# Sequence changes in a minibinder against ribosomal-protein-alanine N-acetyltransferase

The target was ribosomal-protein-alanine N-acetyltransferase from Hyphomicrobiales.

Target sequence: MIPRIEITLREATSEDSPILARIHADAFRHAWTDGDFASFLSQNGVKALLAFHAGRVTRRAPAGFILYRQAADDSEVLTLAVLNSYRRRGIAQRLVEETMRRLYHERVATLHLEVEAGNAAAVSLYRKLGFEEVGKRPAYYARDDQTRLPALVMRRDLI

Starting binder sequence: MSKKEREKKLFIVELLAENGKTKIVKVLLPADIHLEVIYIFLKYRYRKELGRVISAEFIGVLN

The two are predicted to dock like this:
Amino acid sequence: MIPRIEITLREATSEDSPILARIHADAFRHAWTDGDFASFLSQNGVKALLAFHAGRVTRRAPAGFILYRQAADDSEVLTLAVLNSYRRRGIAQRLVEETMRRLYHERVATLHLEVEAGNAAAVSLYRKLGFEEVGKRPAYYARDDQTRLPALVMRRDLI
Amino acid sequence: MSKKEREKKLFIVELLAENGKTKIVKVLLPADIHLEVIYIFLKYRYRKELGRVISAEFIGVLN
Repeated sequence: MIPRIEITLREATSEDSPILARIHADAFRHAWTDGDFASFLSQNGVKALLAFHAGRVTRRAPAGFILYRQAADDSEVLTLAVLNSYRRRGIAQRLVEETMRRLYHERVATLHLEVEAGNAAAVSLYRKLGFEEVGKRPAYYARDDQTRLPALVMRRDLI
Repeated sequence: MSKKEREKKLFIVELLAENGKTKIVKVLLPADIHLEVIYIFLKYRYRKELGRVISAEFIGVLN
């Protein structure tokens, strides 16, 4: 659905953790480290998809990723990031749609996510993709005074 | 192998579940782990016991 640029997707491995951390740092004020991503990817049921721009040069440029977890009949998006230079090109939508397709083929019944309630663009995207609000997560307090804002808990039935 | 054997610390975290249950847990994790990452690990680790974890309060860290 992105006729203006070619995007390809592949699974990430722990060897991609530095790429994931770099994209995350572009998108988030308090970024996770490559060690954090390596730790996630070592756990059963945790997977990631990388999106690449197939530009005019011979190598593909990383553009975004989704990290998710599945366990039994349920799954959750752990984080989703797109480089600022690649925003507004449907990459986040492509990543979520491919994740849902893969989870459906694994017979996973539901996909959950948490999204800050004030992030209207992300909330709008998830509603477009068939997610519905099913709960709320309150703000929580980190020892270093890094308060996480309230989030919506959203769910998409895949079956 | 030194990068695979990251220094660890004992984190003390109070979890809040959707049903109102709370639990204080102590977990040994890499010292440089992001606090949000700890929240994600703990909500899945305790899901069978607590159900859906919706909040974490980081109380302390021990060496």

All structures, and the effect of every sequence change, were predicted by computation rather than measured.

## The binder's loops, first helix and third strand

The first trial changed R to Y at binder position 6 and, computed against the starting design, was negative for binding. From its loop, R6 had formed a salt bridge with target D36 and a hydrogen bond to the backbone of target G35. The variant could not be placed reliably, plausibly because tyrosine lacks the positive charge. The starting design remained the incumbent, the best design so far.

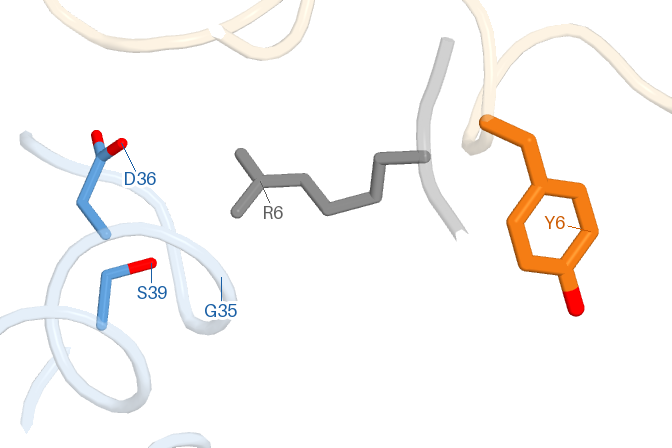
R to Y at position 6, overlaid on the earlier pose, with the old side chain gray, the new one orange and target G35, D36 and S39 blue. Dashes in these pictures mark polar contacts in a single prediction; the text follows the consensus of the predictions, so the two can differ.

Following Y to H at position 44, in the first helix, the target was predicted to be bound about as well as by the incumbent. Both rings lay against target R69. Histidine added a hydrogen bond to target E76, while binder Y39 lost its packing against target R137. These effects may have cancelled, and the change was not kept.

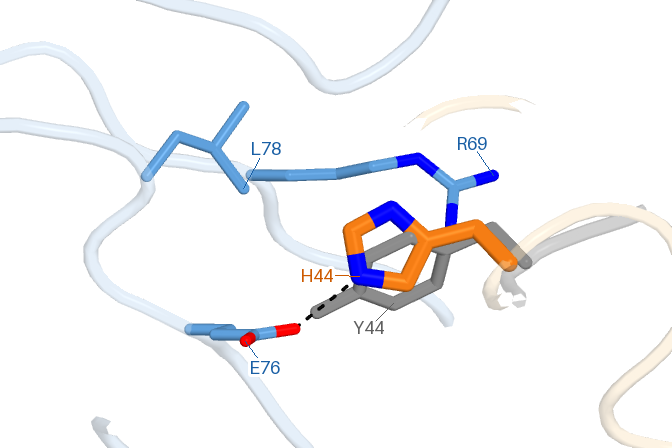
Y to H at position 44, with target R69, E76 and L78.

For K to N at position 43, the prediction was that binding deteriorated. This helix lysine had formed salt bridges with target E76 and E114. Asparagine, short and neutral, was probably a poor partner for the acidic pair, and the variant's placement was uncertain.

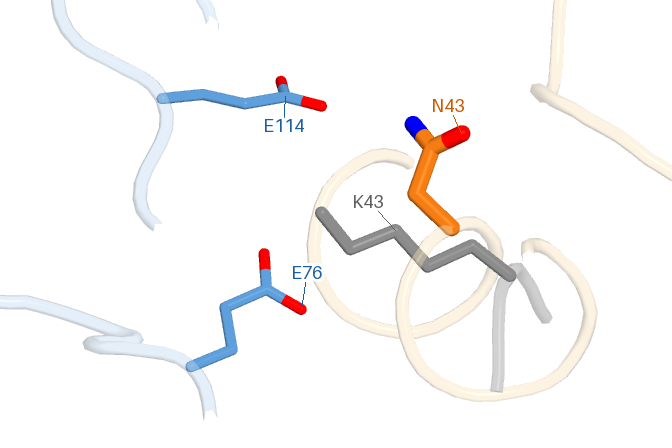
K to N at position 43, with target E76 and E114.

In silico, Y to N at position 39 lowered affinity for the target. One helical turn from binder K43, the tyrosine had hydrogen-bonded to target E114 and rested against target R137. No dependable complex emerged with asparagine, which likely lacked the reach to do both.

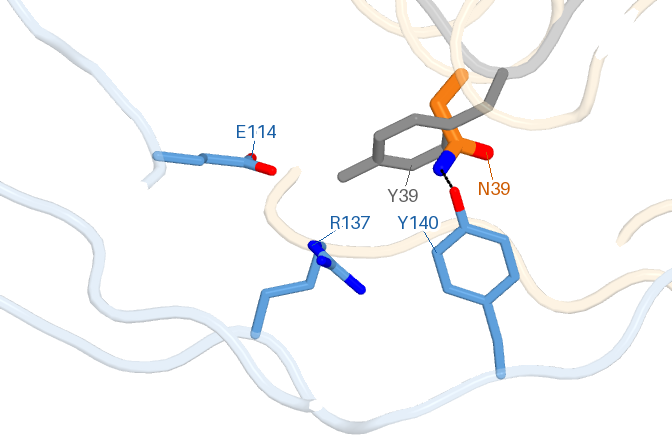
Y to N at position 39, with target E114, R137 and Y140.

Carrying D to H at position 32, the binder was impaired in predicted binding relative to the incumbent. The loop aspartate had made no consistent contact with the target, yet the variant had no well-defined position on it. The contacts did not explain this result.

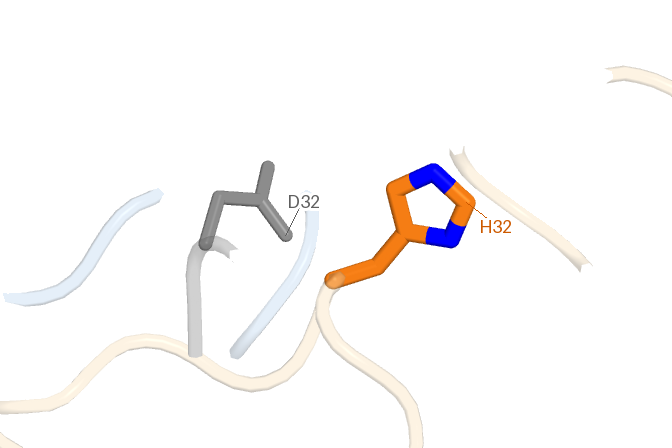
D to H at position 32, overlaid on the earlier pose, with no target residue near enough to draw.

Computed against the incumbent, R to K at position 6 was unfavorable for binding. Lysine kept the charge but, like tyrosine, gave no trustworthy arrangement. Charge alone therefore seemed insufficient, and arginine's broad guanidinium group may have been needed to engage target G35 and D36 together.

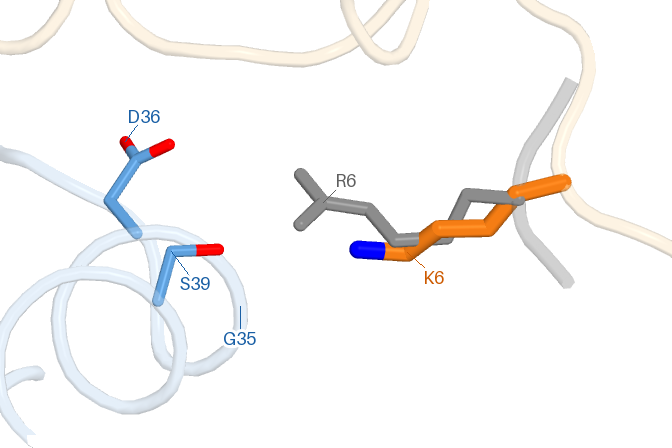
R to K at position 6, overlaid on the earlier pose, with target G35, D36 and S39.

After E to D at position 57, in the third strand, the target was expected to be held about as well as before. Either acid only grazed target Y141, so side-chain length appeared to matter little. A hydrogen bond from binder R52 to target H112 disappeared at no evident cost, and the incumbent stood.

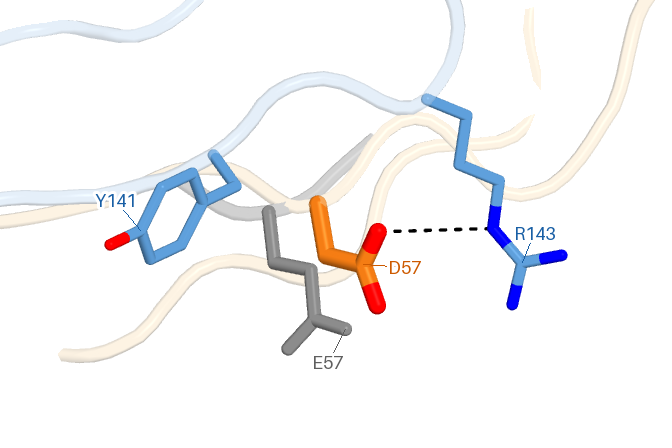
E to D at position 57, with target Y141 and R143.

The result for Y to N at position 44 was weaker predicted binding. The variant could not be positioned with confidence. Since histidine had been tolerated, the position appeared to need a flat ring against target R69, which asparagine could not supply.

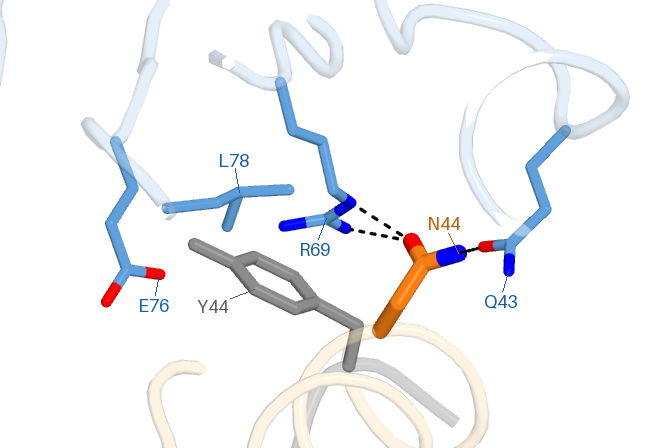
Y to N at position 44, with target Q43, R69, E76 and L78.

As modelled, V to K at position 37 reduced affinity. The helix valine had nestled against target W32, D36 and F40, whereas the variant found no convincing fit. Although lysine might have paired with target D36, a long, charged side chain probably suited this largely aromatic patch poorly.

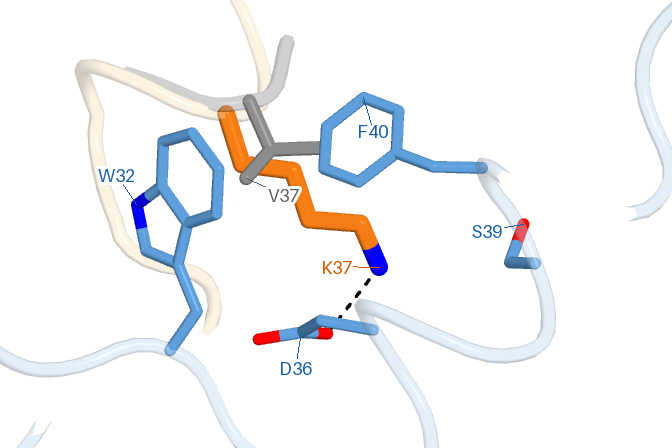
V to K at position 37, with target W32, D36, S39 and F40.

With F to E at position 41, the binder was greatly improved in predicted binding. Phenylalanine had packed from the helix against target F40 and Q43; glutamate kept the first contact and hydrogen-bonded to Q43. Elsewhere, binder S55 and F58 gained packing against target Y140 and R143, respectively, while binder R47 lost its salt bridge to target D74 and binder R52 its hydrogen bond to target H112. An acid plausibly suited the polar surroundings of target Q43 and R69 better than a nonpolar ring. This variant became the incumbent.

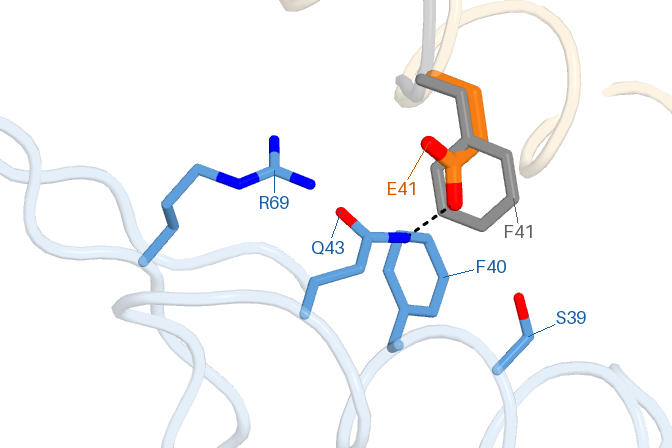
F to E at position 41, with target S39, F40, Q43 and R69.

Computed against the new incumbent, I to Y at position 40 was detrimental to binding. The helix isoleucine had contacted target W32, F40 and L78. Tyrosine retained these and reached target E76, but binder S55 lost its contact with target Y140. The bulkier ring may have disturbed the binder's seating despite touching more of the target.

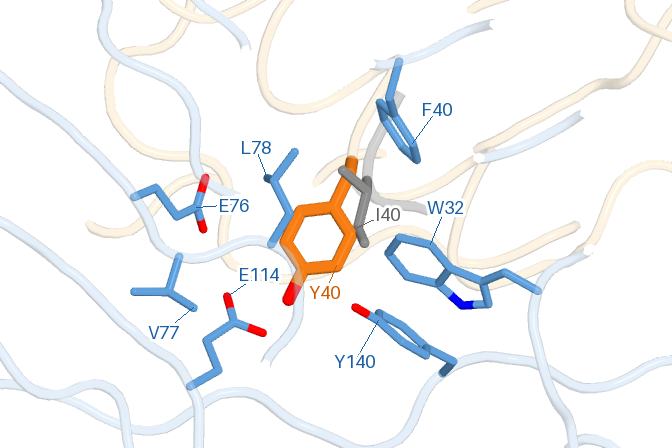
I to Y at position 40, with target W32, F40, E76, L78 and Y140.

## The binder's strands and the target segment around R143

Following F to W at position 11, in the first strand, predicted binding roughly matched that of the incumbent, which was retained. Both rings merely brushed target R143. Binder R6 and H34 gained contacts with target D36, while packing was lost between binder L35 and target R143 and between binder R52 and target V153, apparently an even exchange.

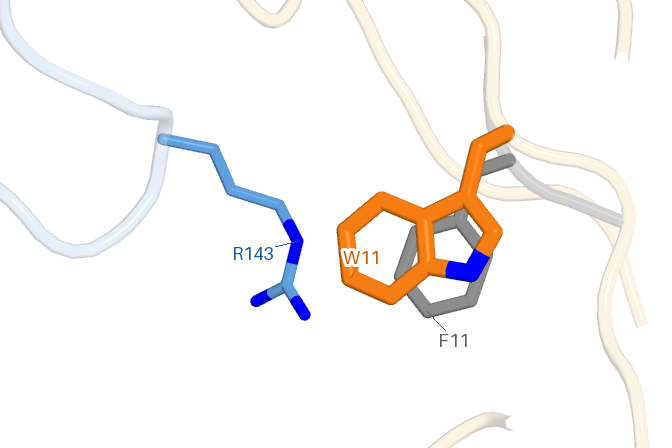
F to W at position 11, with target R143.

For F to E at position 11, computed binding deteriorated sharply. Glutamate turned the glancing contact with target R143 into a salt bridge, but binder R6 lost its hydrogen bond and packing with target G35, and binder S55 left target Y140. The new charge pair may have drawn the binder away from more useful contacts.

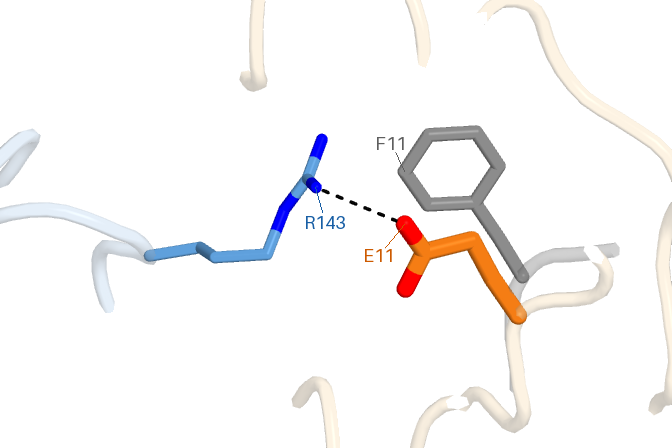
F to E at position 11, with target R143.

In silico, F to I at position 58 raised affinity substantially. Phenylalanine had leaned on target R143; with isoleucine, the third strand instead made a backbone-to-backbone hydrogen bond with target A142. Binder R52 lost its packing against target V153. The smaller, beta-branched residue favors strand geometry and may have let the backbones approach each other. This variant, which also carried E41, became the incumbent.

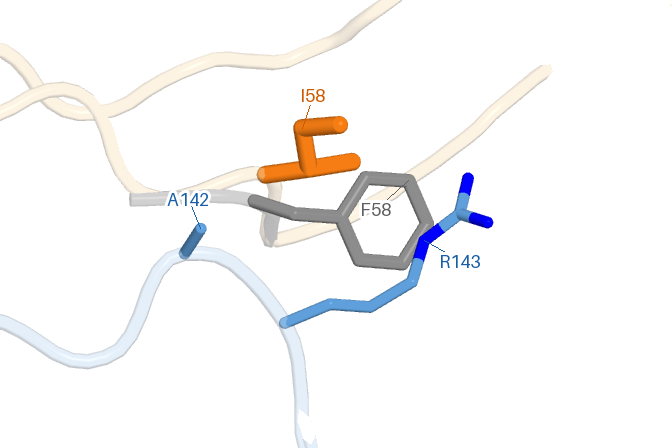
F to I at position 58, with target A142 and R143.

Carrying F to Y at position 11, the binder was essentially unchanged in predicted binding, and F11 was kept. The faint contact with target R143 gave way to no persistent contact at all. Given the tryptophan and glutamate results, an aromatic ring here may have served the binder's own fold more than the interface.

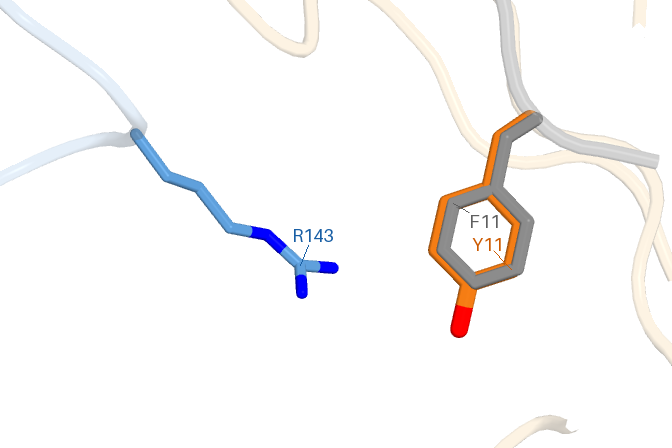
F to Y at position 11, with target R143.

Computed against the incumbent, I to E at position 58 was negative for binding. Glutamate packed against target R143 and formed a salt bridge with it, and binder L35 gained contact with target R148, but the backbone bond to target A142 was gone. That bond appeared to be worth more than engaging R143 with either a ring or an acid.

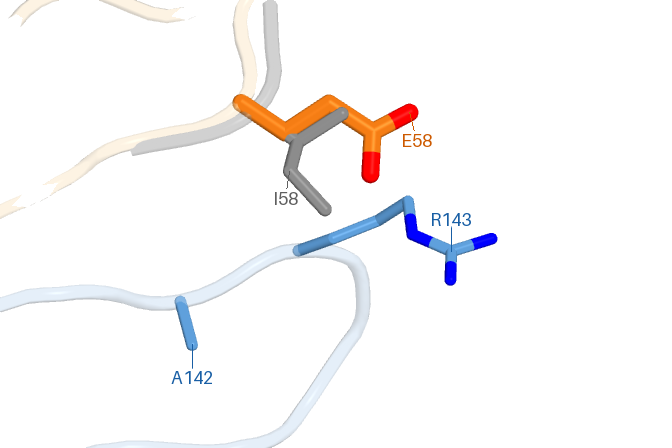
I to E at position 58, with target A142 and R143.

After I to L at position 54, the target was expected to be bound less well than by the incumbent. Both isomers rested on target P138, but farther along the third strand, binder I58 lost its hydrogen bond to target A142. Moving the side chain's branch point may have shifted the strand.

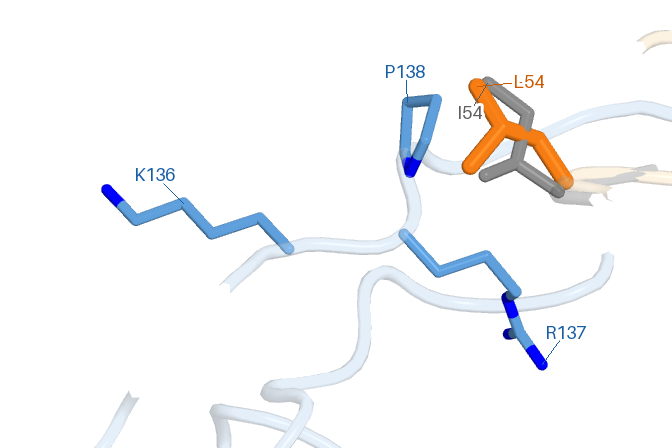
I to L at position 54, with target K136, R137 and P138.

The outcome of S to V at position 55 was a decline in predicted binding. Valine preserved serine's packing against target Y140 and added P138, while binder R52 regained target V153. However, binder E36 no longer packed against target R148, and the bond from binder I58 to target A142 was again lost. The extra bulk may have propped the strand away from the target's backbone.

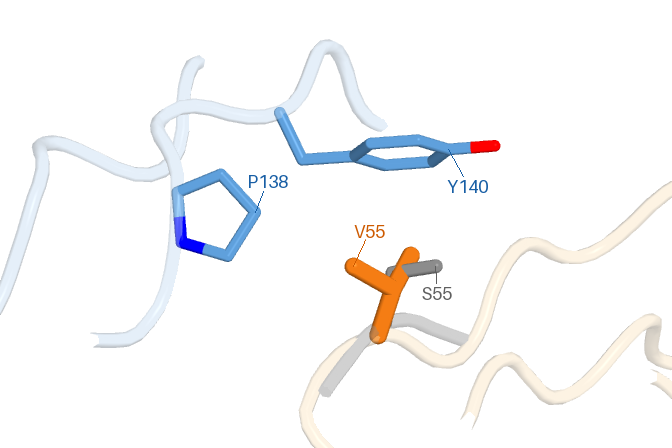
S to V at position 55, with target P138 and Y140.

As modelled, S to D at position 55 lowered affinity severely. Aspartate exchanged the packing against target Y140 for a salt bridge with target R148. Binder E36 gained a salt bridge to target R137 but lost its hydrogen bond to target W32 and its packing against R148, and binder L35 parted from target Q146. The new acid may have competed with binder E36 and displaced it.

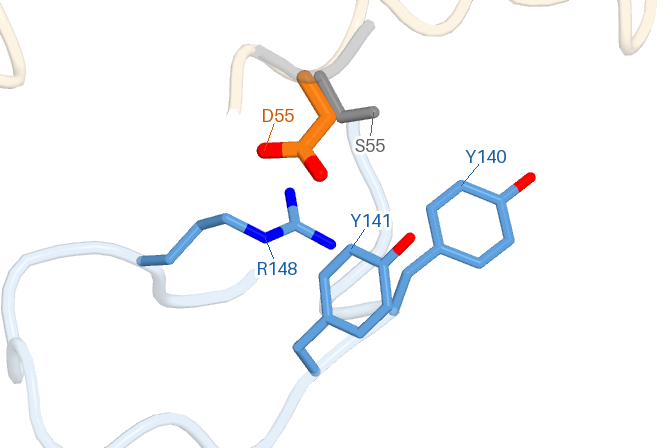
S to D at position 55, with target Y140, Y141 and R148.

## The interface as a whole

The best design combined F to E at position 41 with F to I at position 58 and was predicted to bind far better than the start. In its confidently modelled interface, binder E41 also formed a salt bridge with target R69.

Final binder sequence: MSKKEREKKLFIVELLAENGKTKIVKVLLPADIHLEVIYIELKYRYRKELGRVISAEIIGVLN

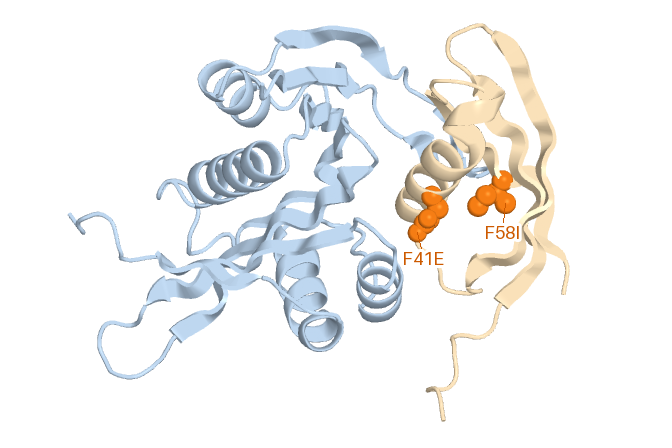
The whole final complex, with the target pale blue, the binder pale orange and the side chains that differ from the start as orange spheres.

The predictions favored a binder helix with compact hydrophobic residues, V37 and I40, against target W32 and F40, surrounded by complementary side chains. These were an acid at position 41 for target Q43 and R69, lysine at 43 for target E76 and E114, tyrosine at 39 for target E114 and R137, and a ring at 44 for target R69. Outside the helix, they favored arginine at 6, an aromatic residue at 11 and aspartate over histidine at 32. Binder H34, L35 and E36 also contributed to the interface but were never varied.

Along the third strand, the preferred residues were I54, a small serine at 55 and I58, the combination that accompanied the backbone bond to target A142. The predictions argued against lysine at 37, asparagine at 39, 43 or 44, added bulk at 40 or 55, and acids at 11, 55 or 58, where each new salt bridge to a target arginine came with losses of other contacts and weaker computed binding.